Q: What is the target?

A: An N-acetyltransferase from Rhodospirillales.

Q: The target sequence is MRSAPAISHFTTVPGPNGARVPTPRLKPDSSKPDVTDEAPPPDWVPAAGPARPSRITFLEMTARPAPRRAPPPLDAHALMRVEEPALAYFRWLYHHTGRDWMWIDRRRWDDDRLAAHLAAPGYALYVLYLKGGPAGFFELVPHDGGTRIDLGLFGIMPEFIGRKLGPFLLDQAIQLAWERGPQRLTVDTCTLDHPRALALYQKFGFAPYATRDRLAWPLGPDLAKLD

The starting minibinder is MEVIVSFPTNLSYEEMVKYVDKQLEFIKRFFKDYPNLVKAFEESFPEVLKIYKKYLKSGDKEKLYEDVKKMQDKIGDTGAKIEIYFNDEDE

Structure prediction before any mutation:
Amino acid sequence: MRSAPAISHFTTVPGPNGARVPTPRLKPDSSKPDVTDEAPPPDWVPAAGPARPSRITFLEMTARPAPRRAPPPLDAHALMRVEEPALAYFRWLYHHTGRDWMWIDRRRWDDDRLAAHLAAPGYALYVLYLKGGPAGFFELVPHDGGTRIDLGLFGIMPEFIGRKLGPFLLDQAIQLAWERGPQRLTVDTCTLDHPRALALYQKFGFAPYATRDRLAWPLGPDLAKLD
Amino acid sequence: MEVIVSFPTNLSYEEMVKYVDKQLEFIKRFFKDYPNLVKAFEESFPEVLKIYKKYLKSGDKEKLYEDVKKMQDKIGDTGAKIEIYFNDEDE
Repeated sequence: MRSAPAISHFTTVPGPNGARVPTPRLKPDSSKPDVTDEAPPPDWVPAAGPARPSRITFLEMTARPAPRRAPPPLDAHALMRVEEPALAYFRWLYHHTGRDWMWIDRRRWDDDRLAAHLAAPGYALYVLYLKGGPAGFFELVPHDGGTRIDLGLFGIMPEFIGRKLGPFLLDQAIQLAWERGPQRLTVDTCTLDHPRALALYQKFGFAPYATRDRLAWPLGPDLAKLD
Repeated sequence: MEVIVSFPTNLSYEEMVKYVDKQLEFIKRFFKDYPNLVKAFEESFPEVLKIYKKYLKSGDKEKLYEDVKKMQDKIGDTGAKIEIYFNDEDE
């Protein structure tokens, strides 16, 4: 799943120097179902745990920011586009990166839906390798004939969190997306994501424009396994 | 195929030489089955050092970008891409 949605109840986020910056309260996105109307998915069972409330913040950027706002890692690295990702590789990237952040929606996609998503025209998947192993990844998903590009997934592997890779990788994603010539970039994040994600997106030029509430249903036991 | 390697600009020349050497050794091992890509990086990384040395003398960020772009334009359709990064916090 793309980054999980975020909440409209927050009133401040940290600024660039740790100072709190007021964030305007946003109206719910009326084009999305209300959280109270959602039924549990077929794989959910009570033993998986209760539904968790989640508030999605939708963010946008309409002008290309200055490039190279965060330095690369000092370790040997390469950012590589994965042209034809195997379904198993994508599923590992998604599950491993999102294991602490309730990344669950893409786990519920069957093989046909996932394959269609990865094969969509203009789709791009990038993986950051440090010392030969994956450290983070993002996807670029074109919409509206390419006039909008959504940063559908963006994440740093748990083993690499706290090494300043997030700012570097986000800058890469933004600049690569703008090179495709869209009018607008979008991303979303929610209260079940890494707590610093919303502030990071805003520091790099994304501005909130909508929120949505939903329930996040923990995965049933078969889907919770890596395979 | 698209492979992007990024270089910082807050290093001394000696540190940049070590950084370039480390990156080239990694590229040669990790992409050994892609000889045209490896050759593109092998030919480009010494040019990065020359360009960086000029930048350290001039302080001219725009010239650095221009020189890297010219170098990138000479790389054929190998998938190799080189980027230069400035630390915002150092400005």

Where does it sit?

A: Along the target's His77–Arg81 strand and the proline-rich loop before it, reaching helical Phe168, Gln172 and Leu176 and the Tyr126–Gly132 stretch. All structures and outcomes here are computed, with no experimental confirmation.

Q: In round one, how do Y19N and I84N alter the interaction?

A: Predicted binding is about unchanged. In the binder's first helix, Tyr19 hydrogen-bonds to the backbone of target Pro73 and lies against Leu74, which the shorter asparagine only grazes. On the binder's second strand, position 84 loses its backbone bond to target Arg68. The starting design remains the current lead.

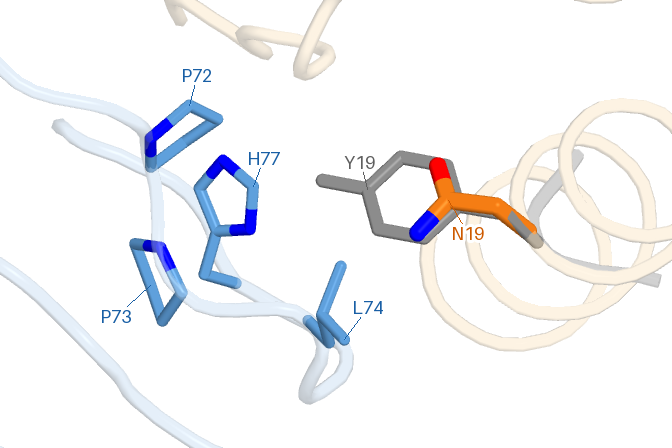
Y19N near target Pro73 and Leu74, with the old side chain gray, the new one orange and target residues blue. Dashes in these pictures mark polar contacts in a single prediction; the description keeps to bonds found in a majority of the models.

Q: Is the K22Q, Q23R variant better, worse or the same?

A: Far worse, as predicted. In the first helix, Lys22 hydrogen-bonds to target Leu74's backbone, and Gln23 to both backbone and side chain of target His77. The variant has no reliable pose, so its contacts cannot be read.

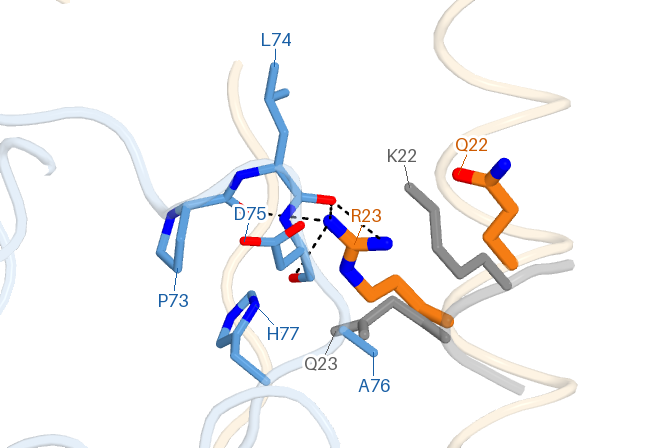
K22Q and Q23R beside target residues Pro73 to His77.

Q: Are I4F and K22W bad news for binding?

A: Yes, the predicted loss is large. On the binder's first strand, Phe4 keeps isoleucine's backbone pairing with target Leu79 and its packing against Leu79 and Leu176. Trp22 gives up the Leu74 bond. Added bulk may be responsible, but the contacts leave the drop largely unexplained.

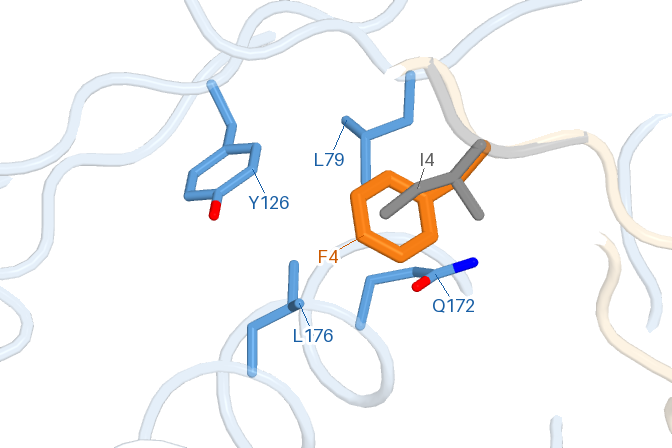
I4F near target Leu79 and Leu176.

Q: If the current lead acquires K22D and Q23K, which way does binding move?

A: Sharply downward, in the prediction, again without a trustworthy pose. Lysine cannot both donate and accept hydrogen bonds as Gln23's amide can, though Asp22 may share the blame.

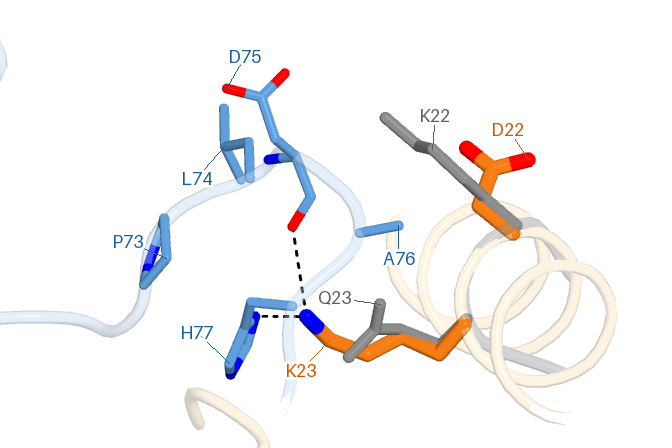
K22D and Q23K beside target Leu74, Ala76 and His77.

Q: Do F7I and I84L weaken binding?

A: No, modelled binding looks about the same, and neither is kept. On the first strand, either residue at position 7 only brushes target Pro72. Leu84 loses the Arg68 bond, which again appears dispensable.

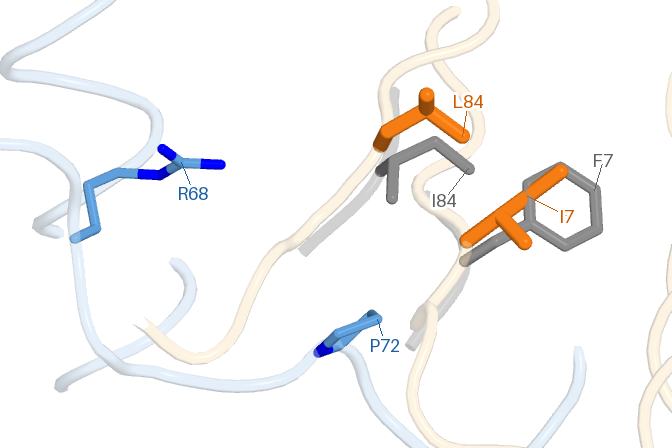
F7I and I84L with target Arg68 and Pro72.

Q: State how T9S and F26L alter the interaction.

A: The predicted interaction is greatly diminished. Loop position 9 makes no lasting contact either way. In the first helix, Phe26 spans target Ala76, His77, Lys131 and Gly132, whereas leucine reaches only the first two, probably underfilling the space. Binder Gln23 also loses its bond to His77's side chain.

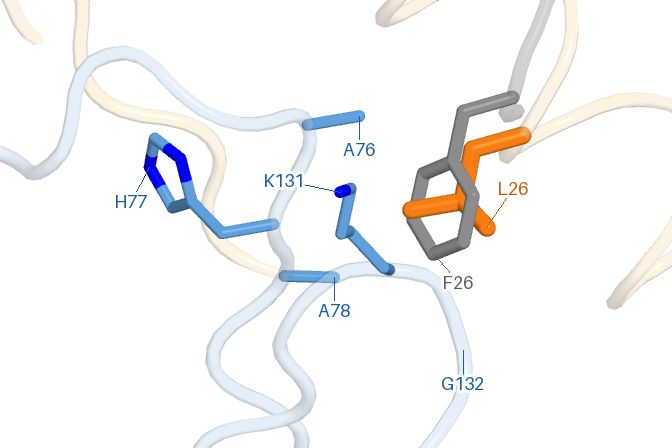
F26L among target Ala76, His77, Lys131 and Gly132.

Q: How does F7I with Y19I compare with the current lead?

A: About the same by prediction, so the lead stays. Ile7 still skims target Pro72. Ile19 preserves the packing against target Leu74 but has no hydroxyl for Pro73, suggesting that bond matters little here.

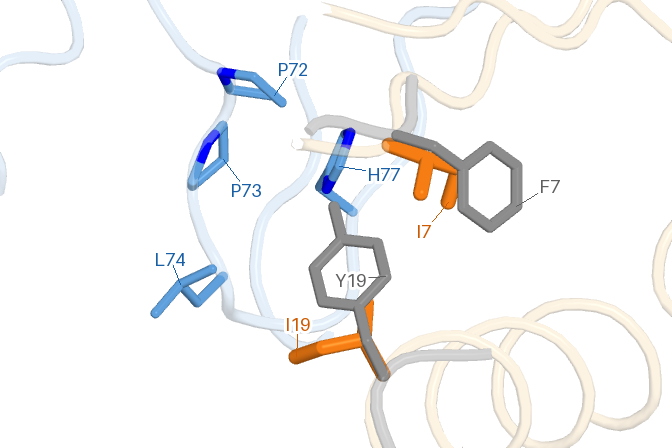
F7I and Y19I near target Pro72, Pro73 and Leu74.

Q: Do Y19F and F26L spell trouble?

A: Yes, computed binding is worse. Phe19 keeps target Leu74 and loses the Pro73 bond, while Leu26 again falls short of target Lys131 and Gly132. Since earlier rounds tolerate losing that bond, F26L is the likelier cause.

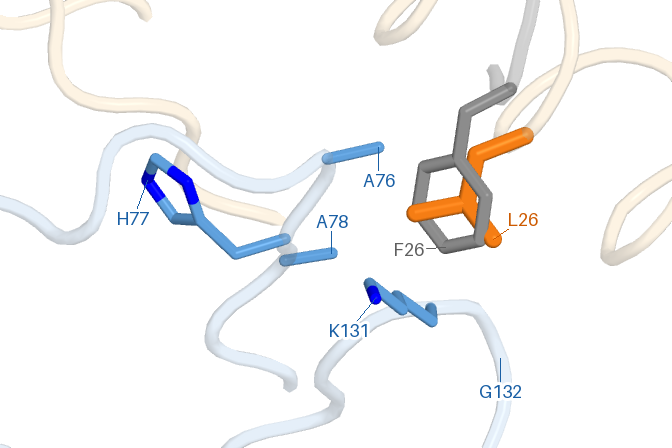
F26L with target Ala76, His77, Lys131 and Gly132.

Q: Where would K22R and F31Y take binding?

A: Far downward, the prediction says. Arg22 retains the bond to target Leu74, and Tyr31, in the first helix, rests on target Ala78 and Met80 as phenylalanine does. A hydroxyl may suit that nonpolar patch poorly, and contacts with target Arg68 and Pro71 slip elsewhere, but no clear cause emerges.

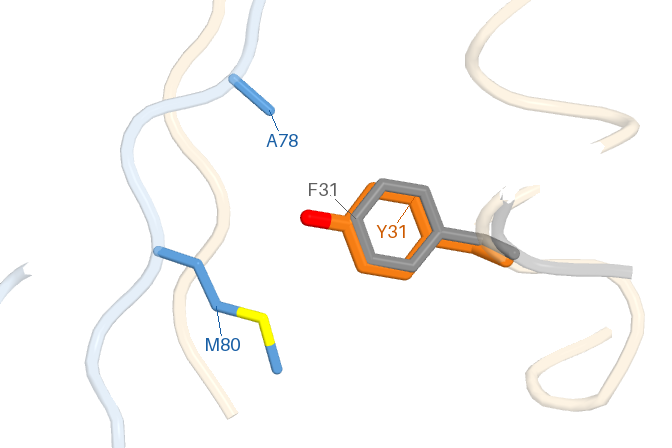
F31Y against target Ala78 and Met80.

Q: Do E2A and F31M weaken binding?

A: Yes, they are predicted to. Near the binder's N-terminus, Ala2 keeps the backbone pairing with target Arg81 but loses glutamate's hydrogen bond and packing with Tyr126. Met31 touches target Met80 but misses Ala78, perhaps covering less than a flat ring. Either could contribute.

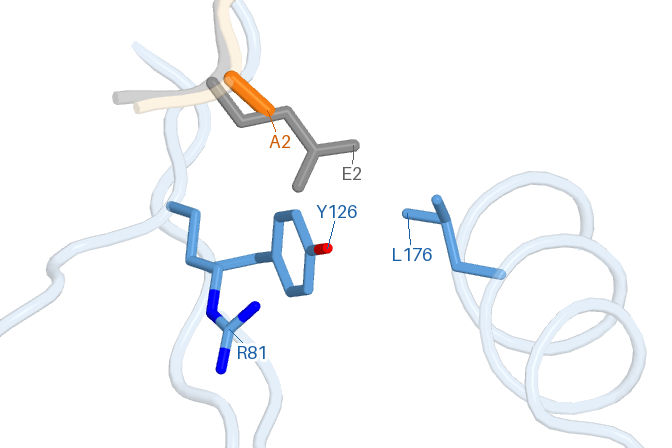
E2A near target Arg81 and Tyr126.

Q: What do Y19K and K22V do to the interaction?

A: They diminish it, as modelled. Lys19 bonds to the backbone of target Pro73 and Leu74 but loses tyrosine's packing, and Val22 trades the Leu74 bond for a glancing touch on target Ala76. Binder Ser6 and Gln23 also lose bonds to target Gln172 and His77, which may matter.

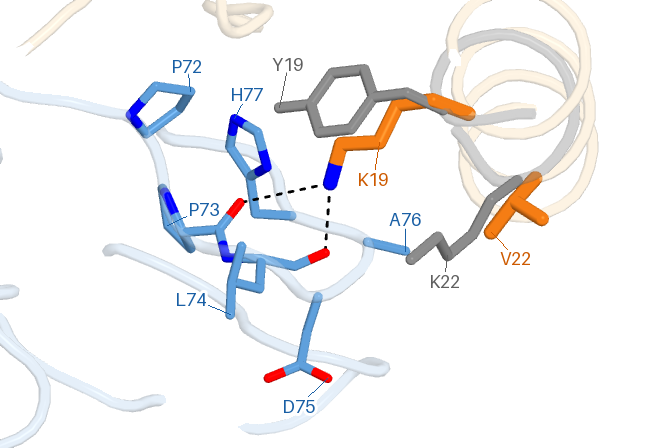
Y19K and K22V along target residues Pro72 to His77.

Q: Is S6F with N87H better, worse or the same?

A: Predicted to be far worse. On the first strand, Ser6 sits against target Pro72 and Phe168 and hydrogen-bonds to Gln172. Phenylalanine touches more residues but loses that bond, and may crowd the site. On the second strand, His87 leaves target Pro71 for Arg69 and Ala70.

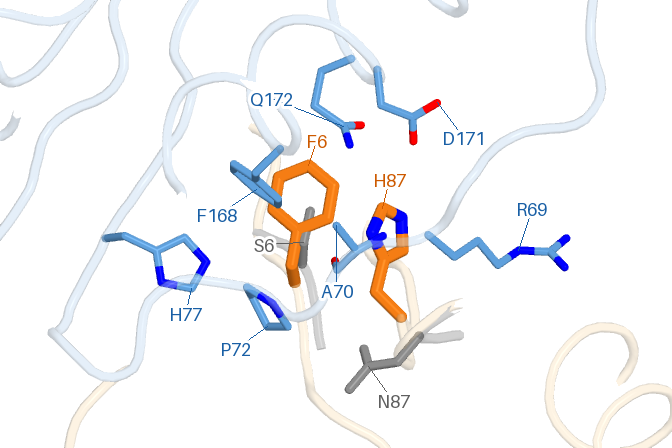
S6F and N87H with target Arg69, Ala70, Pro72, Phe168 and Gln172.

Q: Are Y85Q and E89A bad news?

A: No, good news: predicted binding improves, and this becomes the current lead. On the second strand, Gln85 keeps the hydrogen bond to target Gln172 but sheds tyrosine's packing against Arg68, Ala70, Pro71, Pro72 and Phe168. In the binder's tail, Ala89 settles on target Pro71, where glutamate has no stable contact. The pose shifts, so the smaller residues may allow better seating, though neither is tested alone.

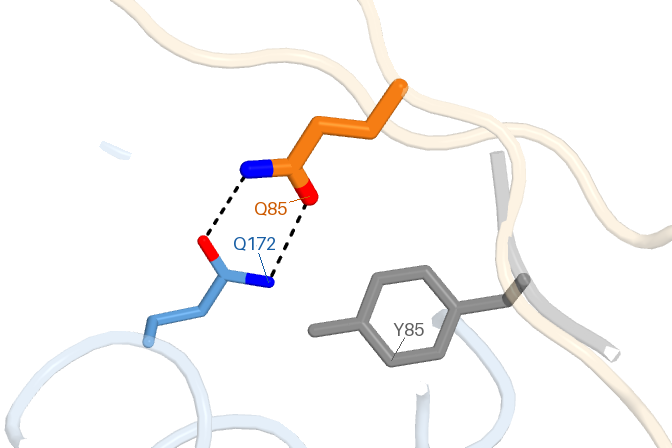
Y85Q near target Gln172, with the old binder laid onto the new pose.

Q: If this lead acquires Q23R and F26I, which way does binding move?

A: Steeply downward, by prediction. Arg23 keeps the bond to target His77's backbone but loses the one to its side chain. Of Phe26's partners, Ile26 retains only target Ala76. Both substitutions plausibly loosen the helix's hold.

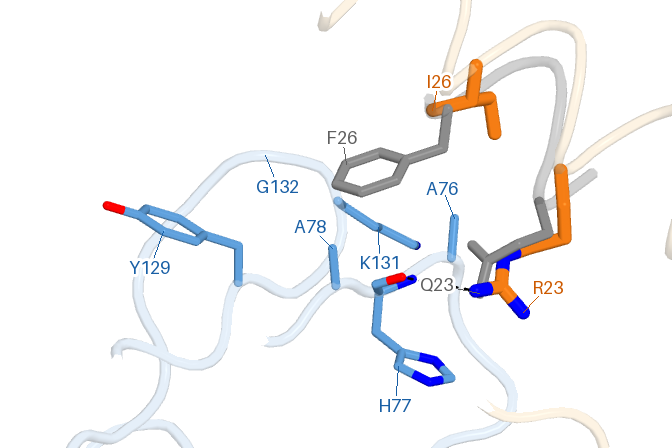
Q23R and F26I near target Ala76, His77, Lys131 and Gly132.

Q: Do K22L and E91N weaken binding?

A: No, they strengthen predicted binding, and both are kept. In this lead, Lys22 only grazes target Leu74 and Ala76, and leucine just brushes Ala76. Terminal position 91 has no persistent contact before or after. The gain may be indirect: binder Tyr19 adds bonds to target His77 and Asp75's backbone, and binder Pro8 meets Leu74.

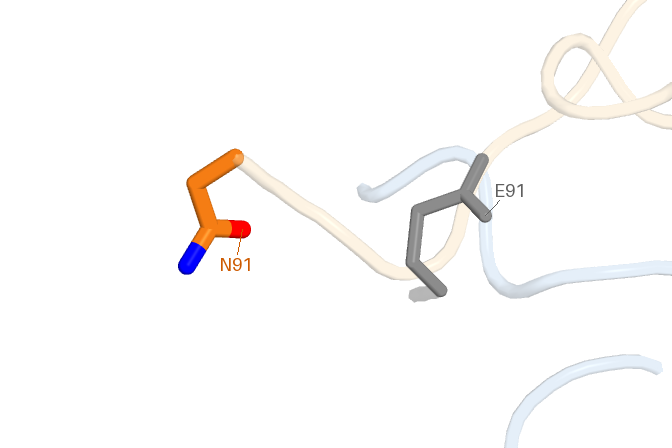
E91N, with the old binder laid onto the new pose and no target residue close enough to draw.

Q: Which design is best overall?

A: This one, carrying K22L, Y85Q, E89A and E91N. Its predicted binding is far better than the start's, with a confidently modelled interface.

Its sequence is MEVIVSFPTNLSYEEMVKYVDLQLEFIKRFFKDYPNLVKAFEESFPEVLKIYKKYLKSGDKEKLYEDVKKMQDKIGDTGAKIEIQFNDADN

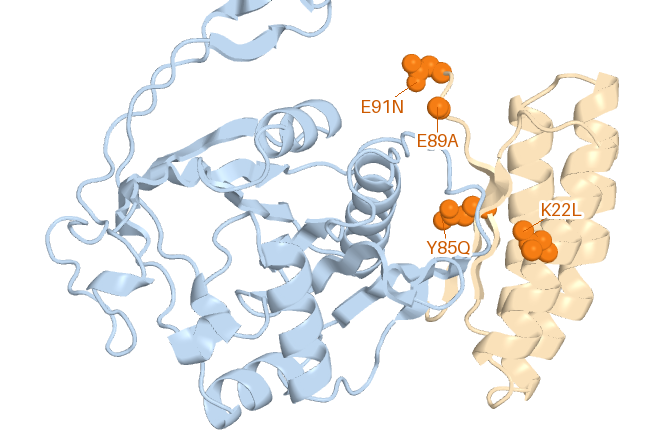
The final complex, with the target pale blue, the binder pale orange and side chains that differ from the start as orange spheres.

Q: What does this target want from a binder?

A: The predictions favor backbone pairing from binder positions 2, 4 and 6 to target Arg81, Leu79 and His77, with aliphatic Ile4 and small Ser6. In the helix, they favor Gln23's amide at target His77, and phenylalanines at 26, 30 and 31 covering target Ala76, Ala78, Met80, Tyr129 and Gly132. Gln85 at target Gln172 and small Ala89 on Pro71 work as a pair. Positions 7 and 84 look tolerant, as does 19 to a degree.

Substitutions come in pairs, so individual blame is uncertain, but the predictions argue against added bulk at 4 or 6, positive charge at 23, aliphatic residues at 26 and replacing Phe31.